# Substitutions in a nanobody against S-adenosyl-L-homocysteine hydrolase

The target was S-adenosyl-L-homocysteine hydrolase from Erythrobacteraceae, possibly a single domain of it.

Target sequence: MAMLVGAAVPVHAASDYSSAEKLRKLDIMLMVTALRCRHGSQNFQRDYEKFSAAHNVTMQGAAKTLQASYATKAGAKGARRQLDTISVGMANRYGQGHPWLECAELKQVTQNLAADRDSSRLLAAADELLANSRPAKFAMKR

Starting nanobody, numbered sequentially along the chain: QVQLQESGGGLVQAGGSLRLSCAASGNIFAFIRIGWYRQAPGKEREFVAAIRILGKTNYADSVKGRFTISRDNAKNTVYLQMNSLKPEDTAVYYCASLTGRYWGQGTQVTVSS

Predicted starting complex, target first:
């Protein structure tokens, strides 16, 4: 049988997260890191407020989509628990600082996202900014 | 979609110079950190240099002092200035985001003795 074994591998569109989940996580990451960076020369709380205002409809829509998706499977109480799990996980991951972005870089990124009302750009930004760990072969000194 | 495109490779004599360019499309240049990597025949891909969003740079020890990475945000482009080239710098040079999510197709650099 094995005539086209390698060519028969299914194509997978492996997404780490749904679009709504990525948007929710991006928002939480910026909020948590803005709090972490608030004491110093690179405070970007005001920039996060502008970001939040500029994308409020999109972020509220993402939160609703997540709640509805989780409630289909786990009911309303289960959906709340899953949303809380996301928030706790993000606070644990970013509460002591972003693993590879400094406060100055986060400020610049937040300013750029706040100035751009095109929400389609947010998903691409999330893909780059929410990396959970450095790739093993890309060591970059602090 | 983000695309990275290298240019500027070629054949050069030892001691010579080349400047590589990495043009980024997709309107997210301001959010990505870009590095240069190289792969010589029969060897693993290795880190060469990287530049962060606000311009902080890092270099592999083997190229420090000879190569300079820079970025021009107005042109959405990262450059690698390669001076004092040696035959051991011969490789395909790739630009990539530091997350590993976006890679160019590579440009050949050949340094003859």
């Amino acid at each position: 049988m094995a005539m086209l074994v390698g060519a028969a591998v299914p194509v997978h569109a492996a997404s780490d997260y749904s679009s709504a989940e990525k948007l929710r996580k991006l928002d939480i990451m910026l909020m948590v890191t803005a709090l972490r960076c608030r004491h110093g020369s690179q405070n970007f709380q005001r920039d996060y407020e502008k970001f939040s205002a500029a994308h409020n409809v999109t972020m509220q829509g993402a939160a609703k989509t997540l709640q509805a998706s989780y409630a289909t499977k786990a009911g309303a109480k289960g959906a709340r628990r899953q949303l809380d799990t996301i928030s706790v996980g993000m606070a644990n991951r970013y509460g002591q600082g972003h693993p590879w972005l400094e406060c100055a870089e986060l400020k610049q990124v937040t300013q750029n996202l706040a100035a751009d009302r095109d929400s389609s750009r947010l998903l691409a930004a999330a893909d780059e900014l929410l990396a959970n760990s450095r790739p093993a072969k890309f060591a970059m000194k602090r | 979609q983000v695309q990275l495109q290298e240019s500027g490779g070629g054949l050069v004599q030892a001691g010579g110079s080349l400047r590589l360019s990495c043009a980024a499309s997709g309107n997210i240049f301001a959010f990505i950190r870009i590095g240069w990597y190289r792969q010589a025949p029969g060897k693993e891909r290795e880190f060469v240099a990287a530049i962060r969003i606000l311009g902080k740079t890092n270099y592999a020890d083997s190229v420090k002092g000879r190569f300079t990475i820079s970025r021009d945000n107005a042109k959405n482009t990262v450059y690698l200035q390669m001076n004092s080239l040696k035959p051991e710098d011969t490789a395909v040079y790739y630009c990539a985001s530091l997350t590993g999510r976006y890679w160019g197709q590579g440009t050949q650099v050949t340094v003859s003795s």

All structures and changes in binding described here were predicted, not measured.

## 1. L98I

The binder's L98, in CDR3, grazed the target's P135 and F138. With L98I, the binder was predicted to bind about equally well, so the starting design remained the current lead. Isoleucine only brushed the target's E128 and P135, apparently trading one marginal fit for another.

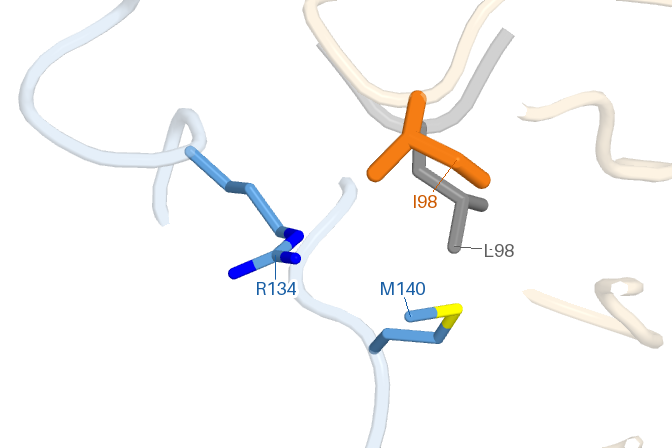
L98I near target R134 and M140, with the old side chain gray, the new one orange and target residues blue. Throughout, dashed lines are the polar contacts of just the one model drawn; some don't hold up in repeat predictions, and the text doesn't count them.

## 2. R33Q

In CDR1, R33 rested against the target's W100. R33Q raised predicted affinity, and this variant became the current lead. Glutamine lightly touched target W100, L101, E105 and M140, while binder N27 gained contact with target R121. These contacts did not clearly explain the gain, though removing a positive charge may have helped.

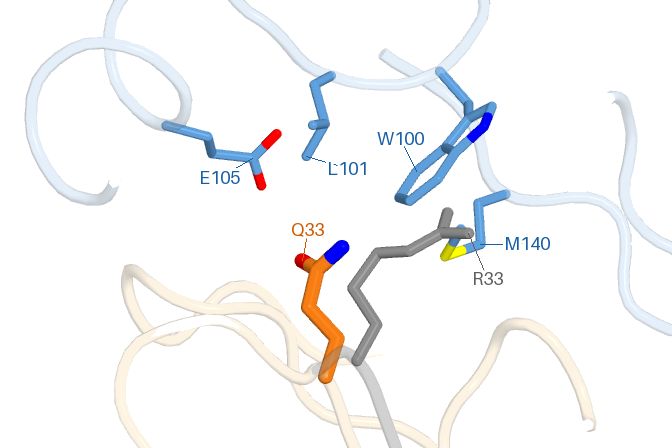
R33Q with target W100, L101, E105 and M140.

## 3. Q33E and R101K

Q33 made those light contacts, and CDR3's R101 lay against target D127. When Q33E and R101K were made together, predicted binding went down sharply, and the variant was dropped. E33 formed a salt bridge with target R134 but sat near the like-charged E105. K101 kept the D127 contact but approached the target's positive K22. Repulsion may have contributed, although neither substitution was isolated.

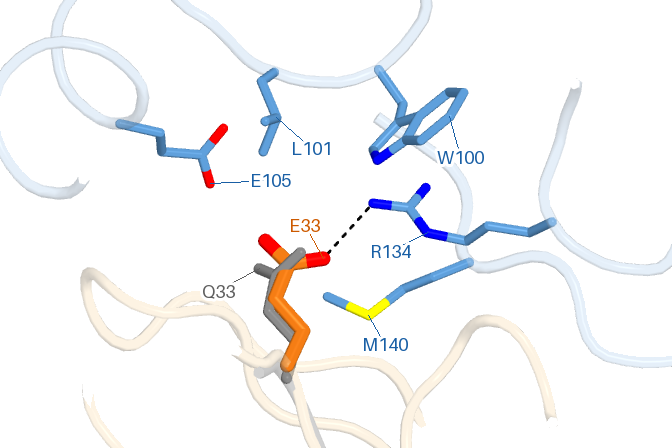
Q33E with target W100, E105 and R134.

## 4. F29S

F29, in CDR1, had no stable contact with the target. With F29S, the binder was expected to bind about as well, and the current lead stayed. The binder shifted, and the backbone of S29 hydrogen-bonded to target N112 while binder A30 lost its own bond there. Gains and losses probably balanced.

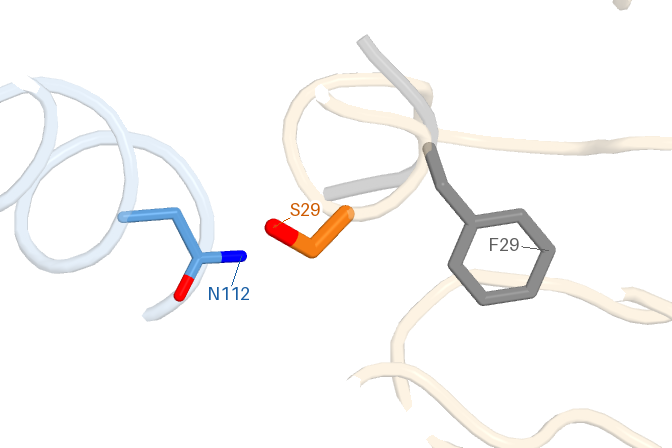
F29S with target N112.

## 5. F31L, L98F and R101D

F31 covered the target's V109, L113, A124, A125 and E128. L98 now lay against target M140, and R101 against D127. The three substitutions greatly lowered predicted affinity and were not kept. In a shifted pose, L31 lost its hold, while F98 reached target W100 and E128. D101 paired with target R134 but sat near the acidic D127 and E128. Lost packing and charge repulsion were both plausible causes.

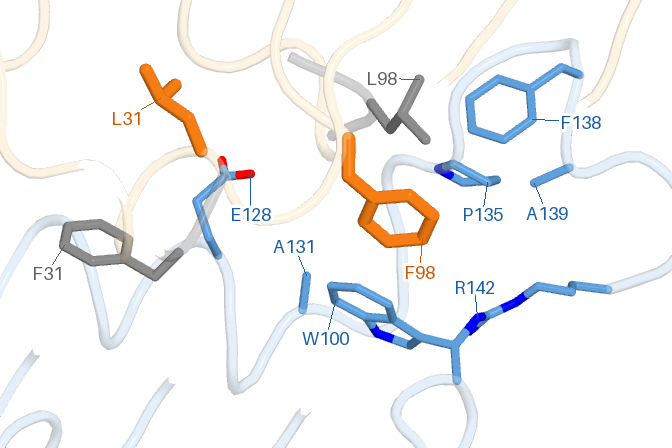
F31L and L98F, with target W100, E128, A131 and F138.

## 6. R52D

CDR2's R52 hydrogen-bonded to the backbone of target W100 and formed a salt bridge with E105. Predicted binding fell steeply with R52D, which was discarded. The variant could not be placed reliably on the target. The likely reason was that a short acid could replace neither bond and would repel E105.

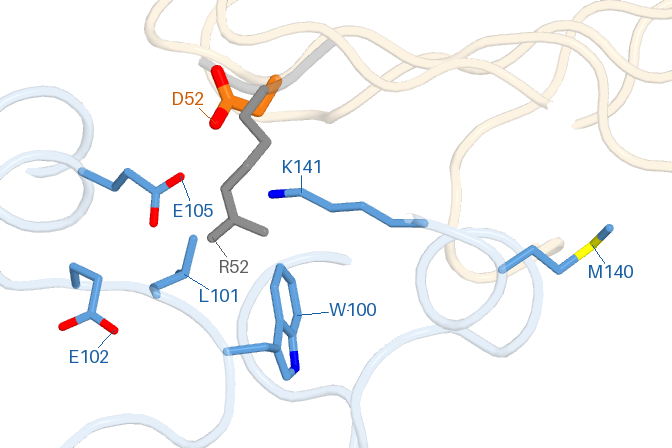
R52D with target W100, E102 and E105.

## 7. R101G and Y102N

R101 leaned on target D127, and Y102 on E128. With R101G and Y102N, the binder was predicted to bind worse, so the current lead stood. N102 hydrogen-bonded to E128, but G101 made no lasting contact. New framework contacts with target A136 and A139 apparently did not make up for removing two large side chains.

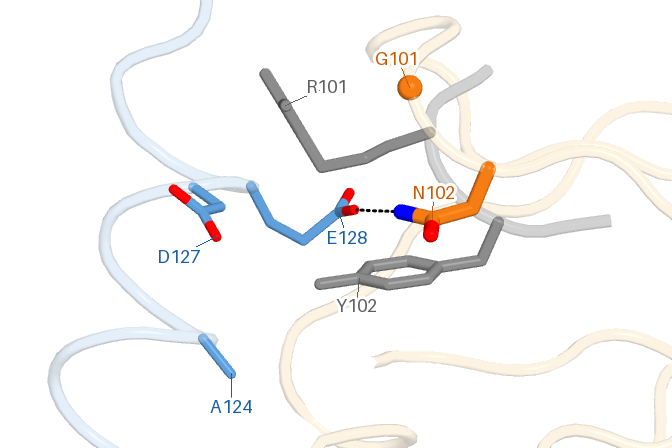
R101G and Y102N with target A124, D127 and E128.

## 8. Q33E, L98H and T99S

Q33 brushed target W100 and nearby residues, and L98 touched M140. T99 contacted target W100, E128 and A131, with a hydrogen bond to E128. Together, the substitutions raised predicted affinity, giving a new current lead.

The binder settled into a different pose. H98 nestled among target W100, A131, S133 and R134, hydrogen-bonding to W100 and the A131 backbone, and through its own backbone to E128. S99 also bonded to E128, while E33 touched W100 and paired with R134. Binder F29 now met target N112 and L113. Histidine's compact polar ring plausibly suited this site, but the credit belonged to the combination, especially as Q33E had also appeared in the weaker variant 3.

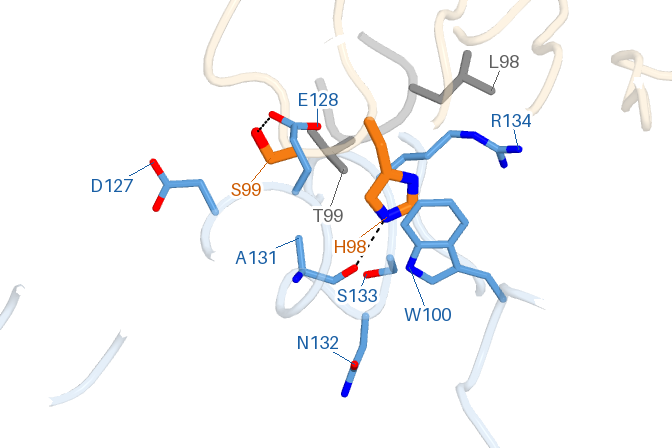
L98H and T99S with target W100, E128, A131 and R134.

## 9. E33L, N58E and S99N

E33 and CDR2's N58 both held target R134, and S99 hydrogen-bonded to E128. After these three substitutions, computed binding went far down, and the variant was set aside. The pose moved. L33 still touched target W100 and N99 still bonded to E128, but E58 found no steady partner. Losing both links to R134 was a likely cost.

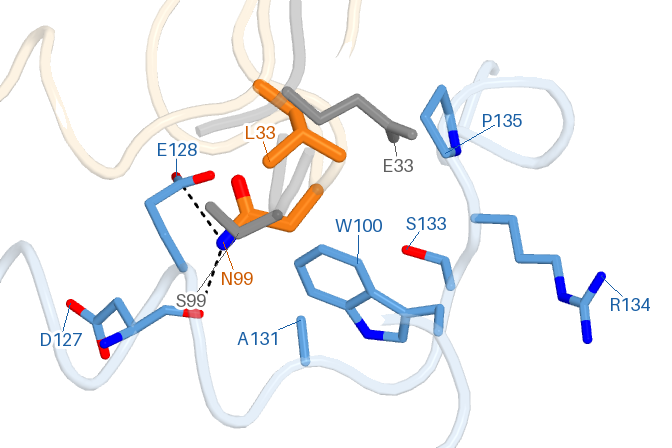
E33L and S99N with target W100, E128 and R134.

## 10. R52K and R101K

R52 bonded to the target's W100 backbone and formed salt bridges with E102 and E105. R101 paired with target D127 but lay near K22. With lysine at both positions, the binder was predicted to bind better, and this became the current lead.

K52 kept the W100 bond and the E105 bridge. K101 kept the D127 bridge with no close approach to K22, and binder R45 gained contact with target M140. Relief of repulsion may have helped, but lysine did not guarantee it, since K101 had approached K22 in variant 3.

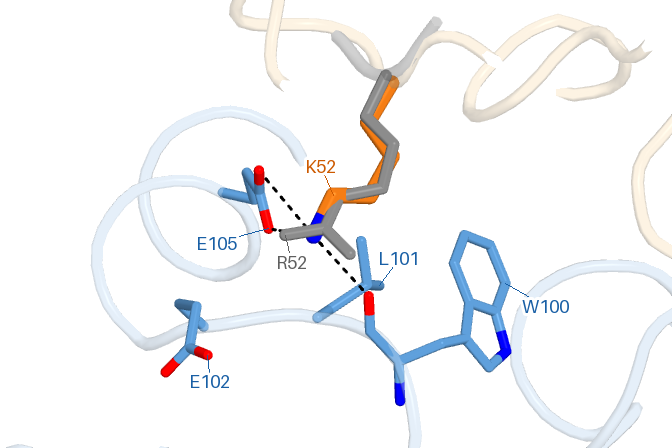
R52K with target W100, E102 and E105.

## 11. A50D and I53S

In CDR2, A50 grazed target R134 and I53 rested on E105. A50D with I53S cut predicted affinity severely, and neither was retained. D50 formed no salt bridge with R134, S53 scarcely reached E105, and the shifted binder lost F29's contacts with target N112 and L113. An unpaired charge or thinner packing could have been responsible.

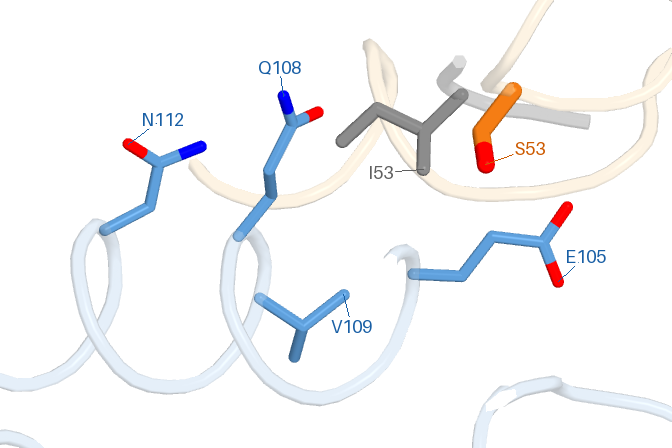
I53S with target E105, Q108, V109 and N112.

## 12. S97D

CDR3's S97 hydrogen-bonded to target E128. With S97D, modelled binding dropped a long way, leaving the current lead in place. D97 had no stable contact, the pose changed, and binder N58 lost its bond to target R134. Replacing a hydroxyl donor with a negative charge probably made E128 an unfavorable neighbor.

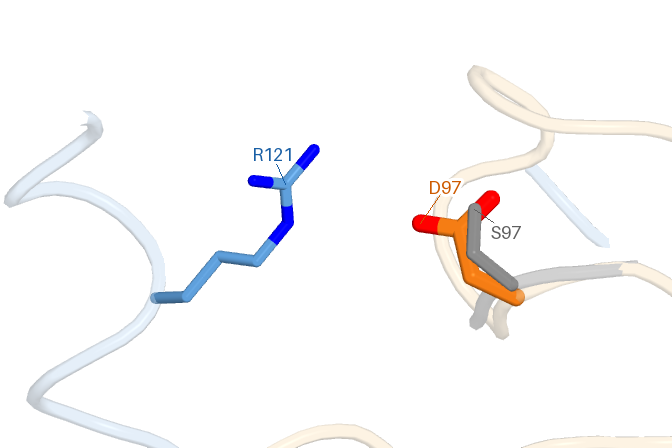
S97D near target R121, with the old binder laid onto the new pose.

## 13. F29L, E33S and H98R

F29 spanned target N112, L113, D116, R121 and A125. E33 paired with target R134, and H98 held its network around W100 and A131. With all three replaced, the binder was expected to bind far worse, and the variant was rejected. In the altered pose, L29 and S33 lacked steady contacts and R98 retained only packing on W100. Three anchors had weakened at once, so their costs could not be separated.

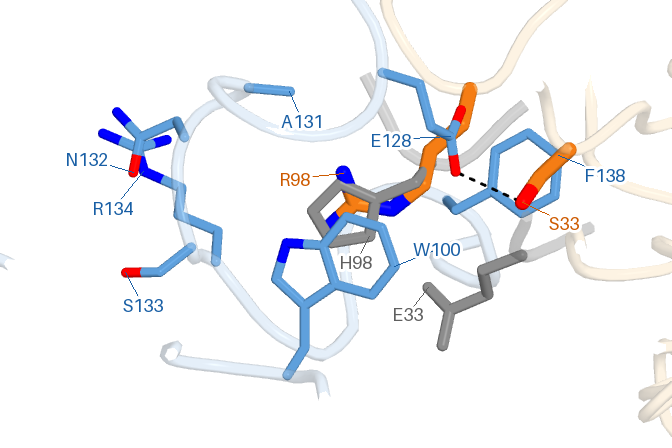
E33S and H98R with target W100, E128, A131 and R134.

## 14. A50R

A50 lay at the edge of target R134. A50R lowered predicted affinity and was not carried forward. R50 gained no steady contact, while binder F47 and N58 both lost theirs with R134. A bulky cation may have disturbed that arginine's seat on the binder.

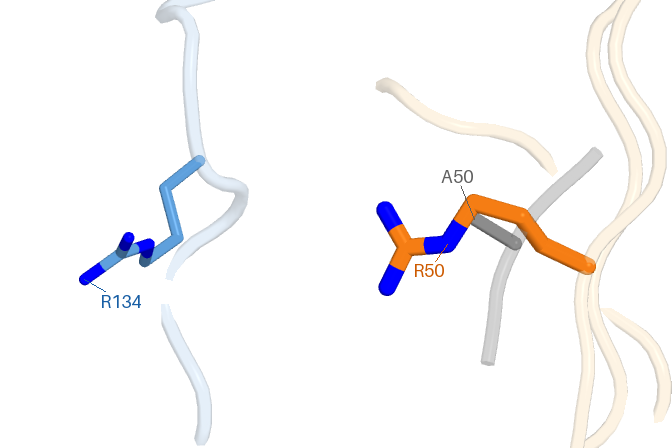
A50R with target R134.

## 15. F29Q, H98Y and S99N

F29 covered the patch around target L113, H98 bonded to target W100, A131 and E128, and S99 also bonded to E128. Predicted binding went down heavily with these substitutions, and the current lead held. After a shift in pose, Q29 offered only a backbone bond to target N112, Y98 lay on R134 and P135, and N99 skimmed D127 and E128. The loss of CDR3 hydrogen bonds and CDR1 packing probably both mattered.

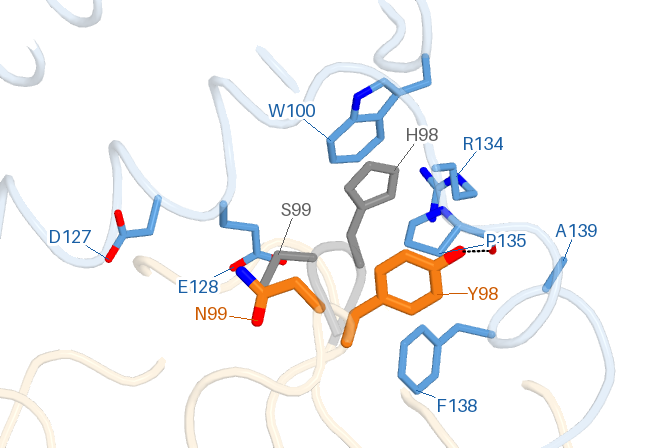
H98Y and S99N with target W100, E128, R134 and P135.

## 16. A30H, K52R and H98I

A30 just reached target E128, K52 held the W100 backbone and E105, and H98 retained its network. With these substitutions, the binder was predicted to bind much worse, and they were discarded. H30 hydrogen-bonded to target D116, and R52 kept lysine's two bonds. I98 still packed but could make no side-chain hydrogen bonds, and binder N27 lost target R121. Either loss may have outweighed the new contacts.

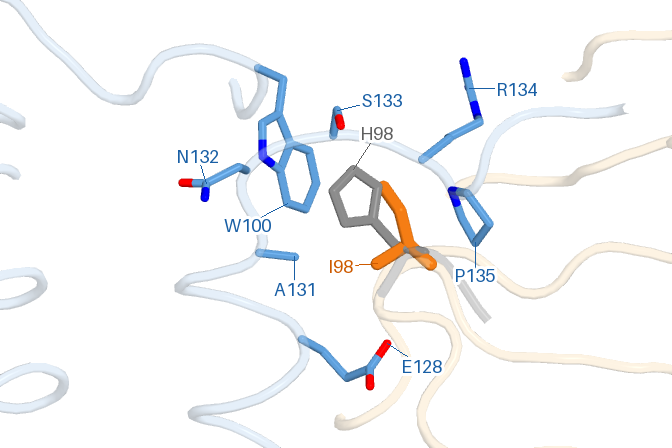
H98I with target W100, E128, A131 and R134.

## The resulting design

Variant 10 was the best overall, with a confidently modelled interface and far better predicted binding than the start. It carried R33E (by way of glutamine), R52K, L98H, T99S and R101K.

Final sequence: QVQLQESGGGLVQAGGSLRLSCAASGNIFAFIEIGWYRQAPGKEREFVAAIKILGKTNYADSVKGRFTISRDNAKNTVYLQMNSLKPEDTAVYYCASHSGKYWGQGTQVTVSS

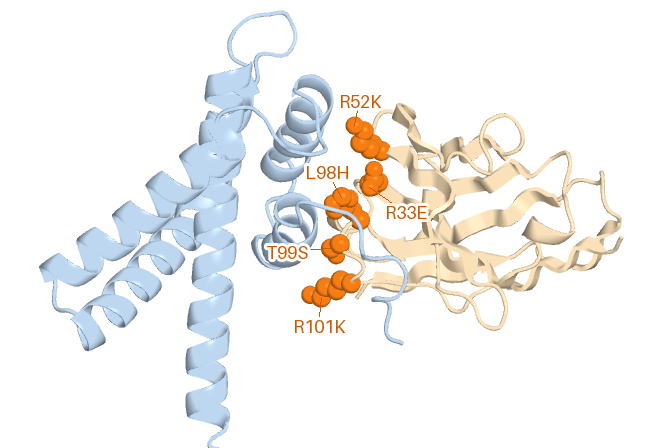
The final complex, with the target pale blue, the binder pale orange and side chains that differ from the start as orange spheres.

## What the predictions favored

The predictions favored positive side chains at binder positions 52 and 101, facing target E105 and D127. The best design had lysine at both. They also favored a small hydrogen-bond donor at 97 for target E128, alongside H98 and S99, with the histidine linking target W100 and A131. In that setting, E33 and N58 held target R134. Aromatic F29 and aliphatic I32, I53 and L54 supplied packing, although F29 had been dispensable in an earlier pose. Many of these preferences rested on combined substitutions.

The clearest things to avoid were acids at 52 or 97, which faced target glutamates, and arginine at 50, where small, neutral alanine fared best. Every variant that replaced H98 was also predicted to bind far worse, though each carried other substitutions too.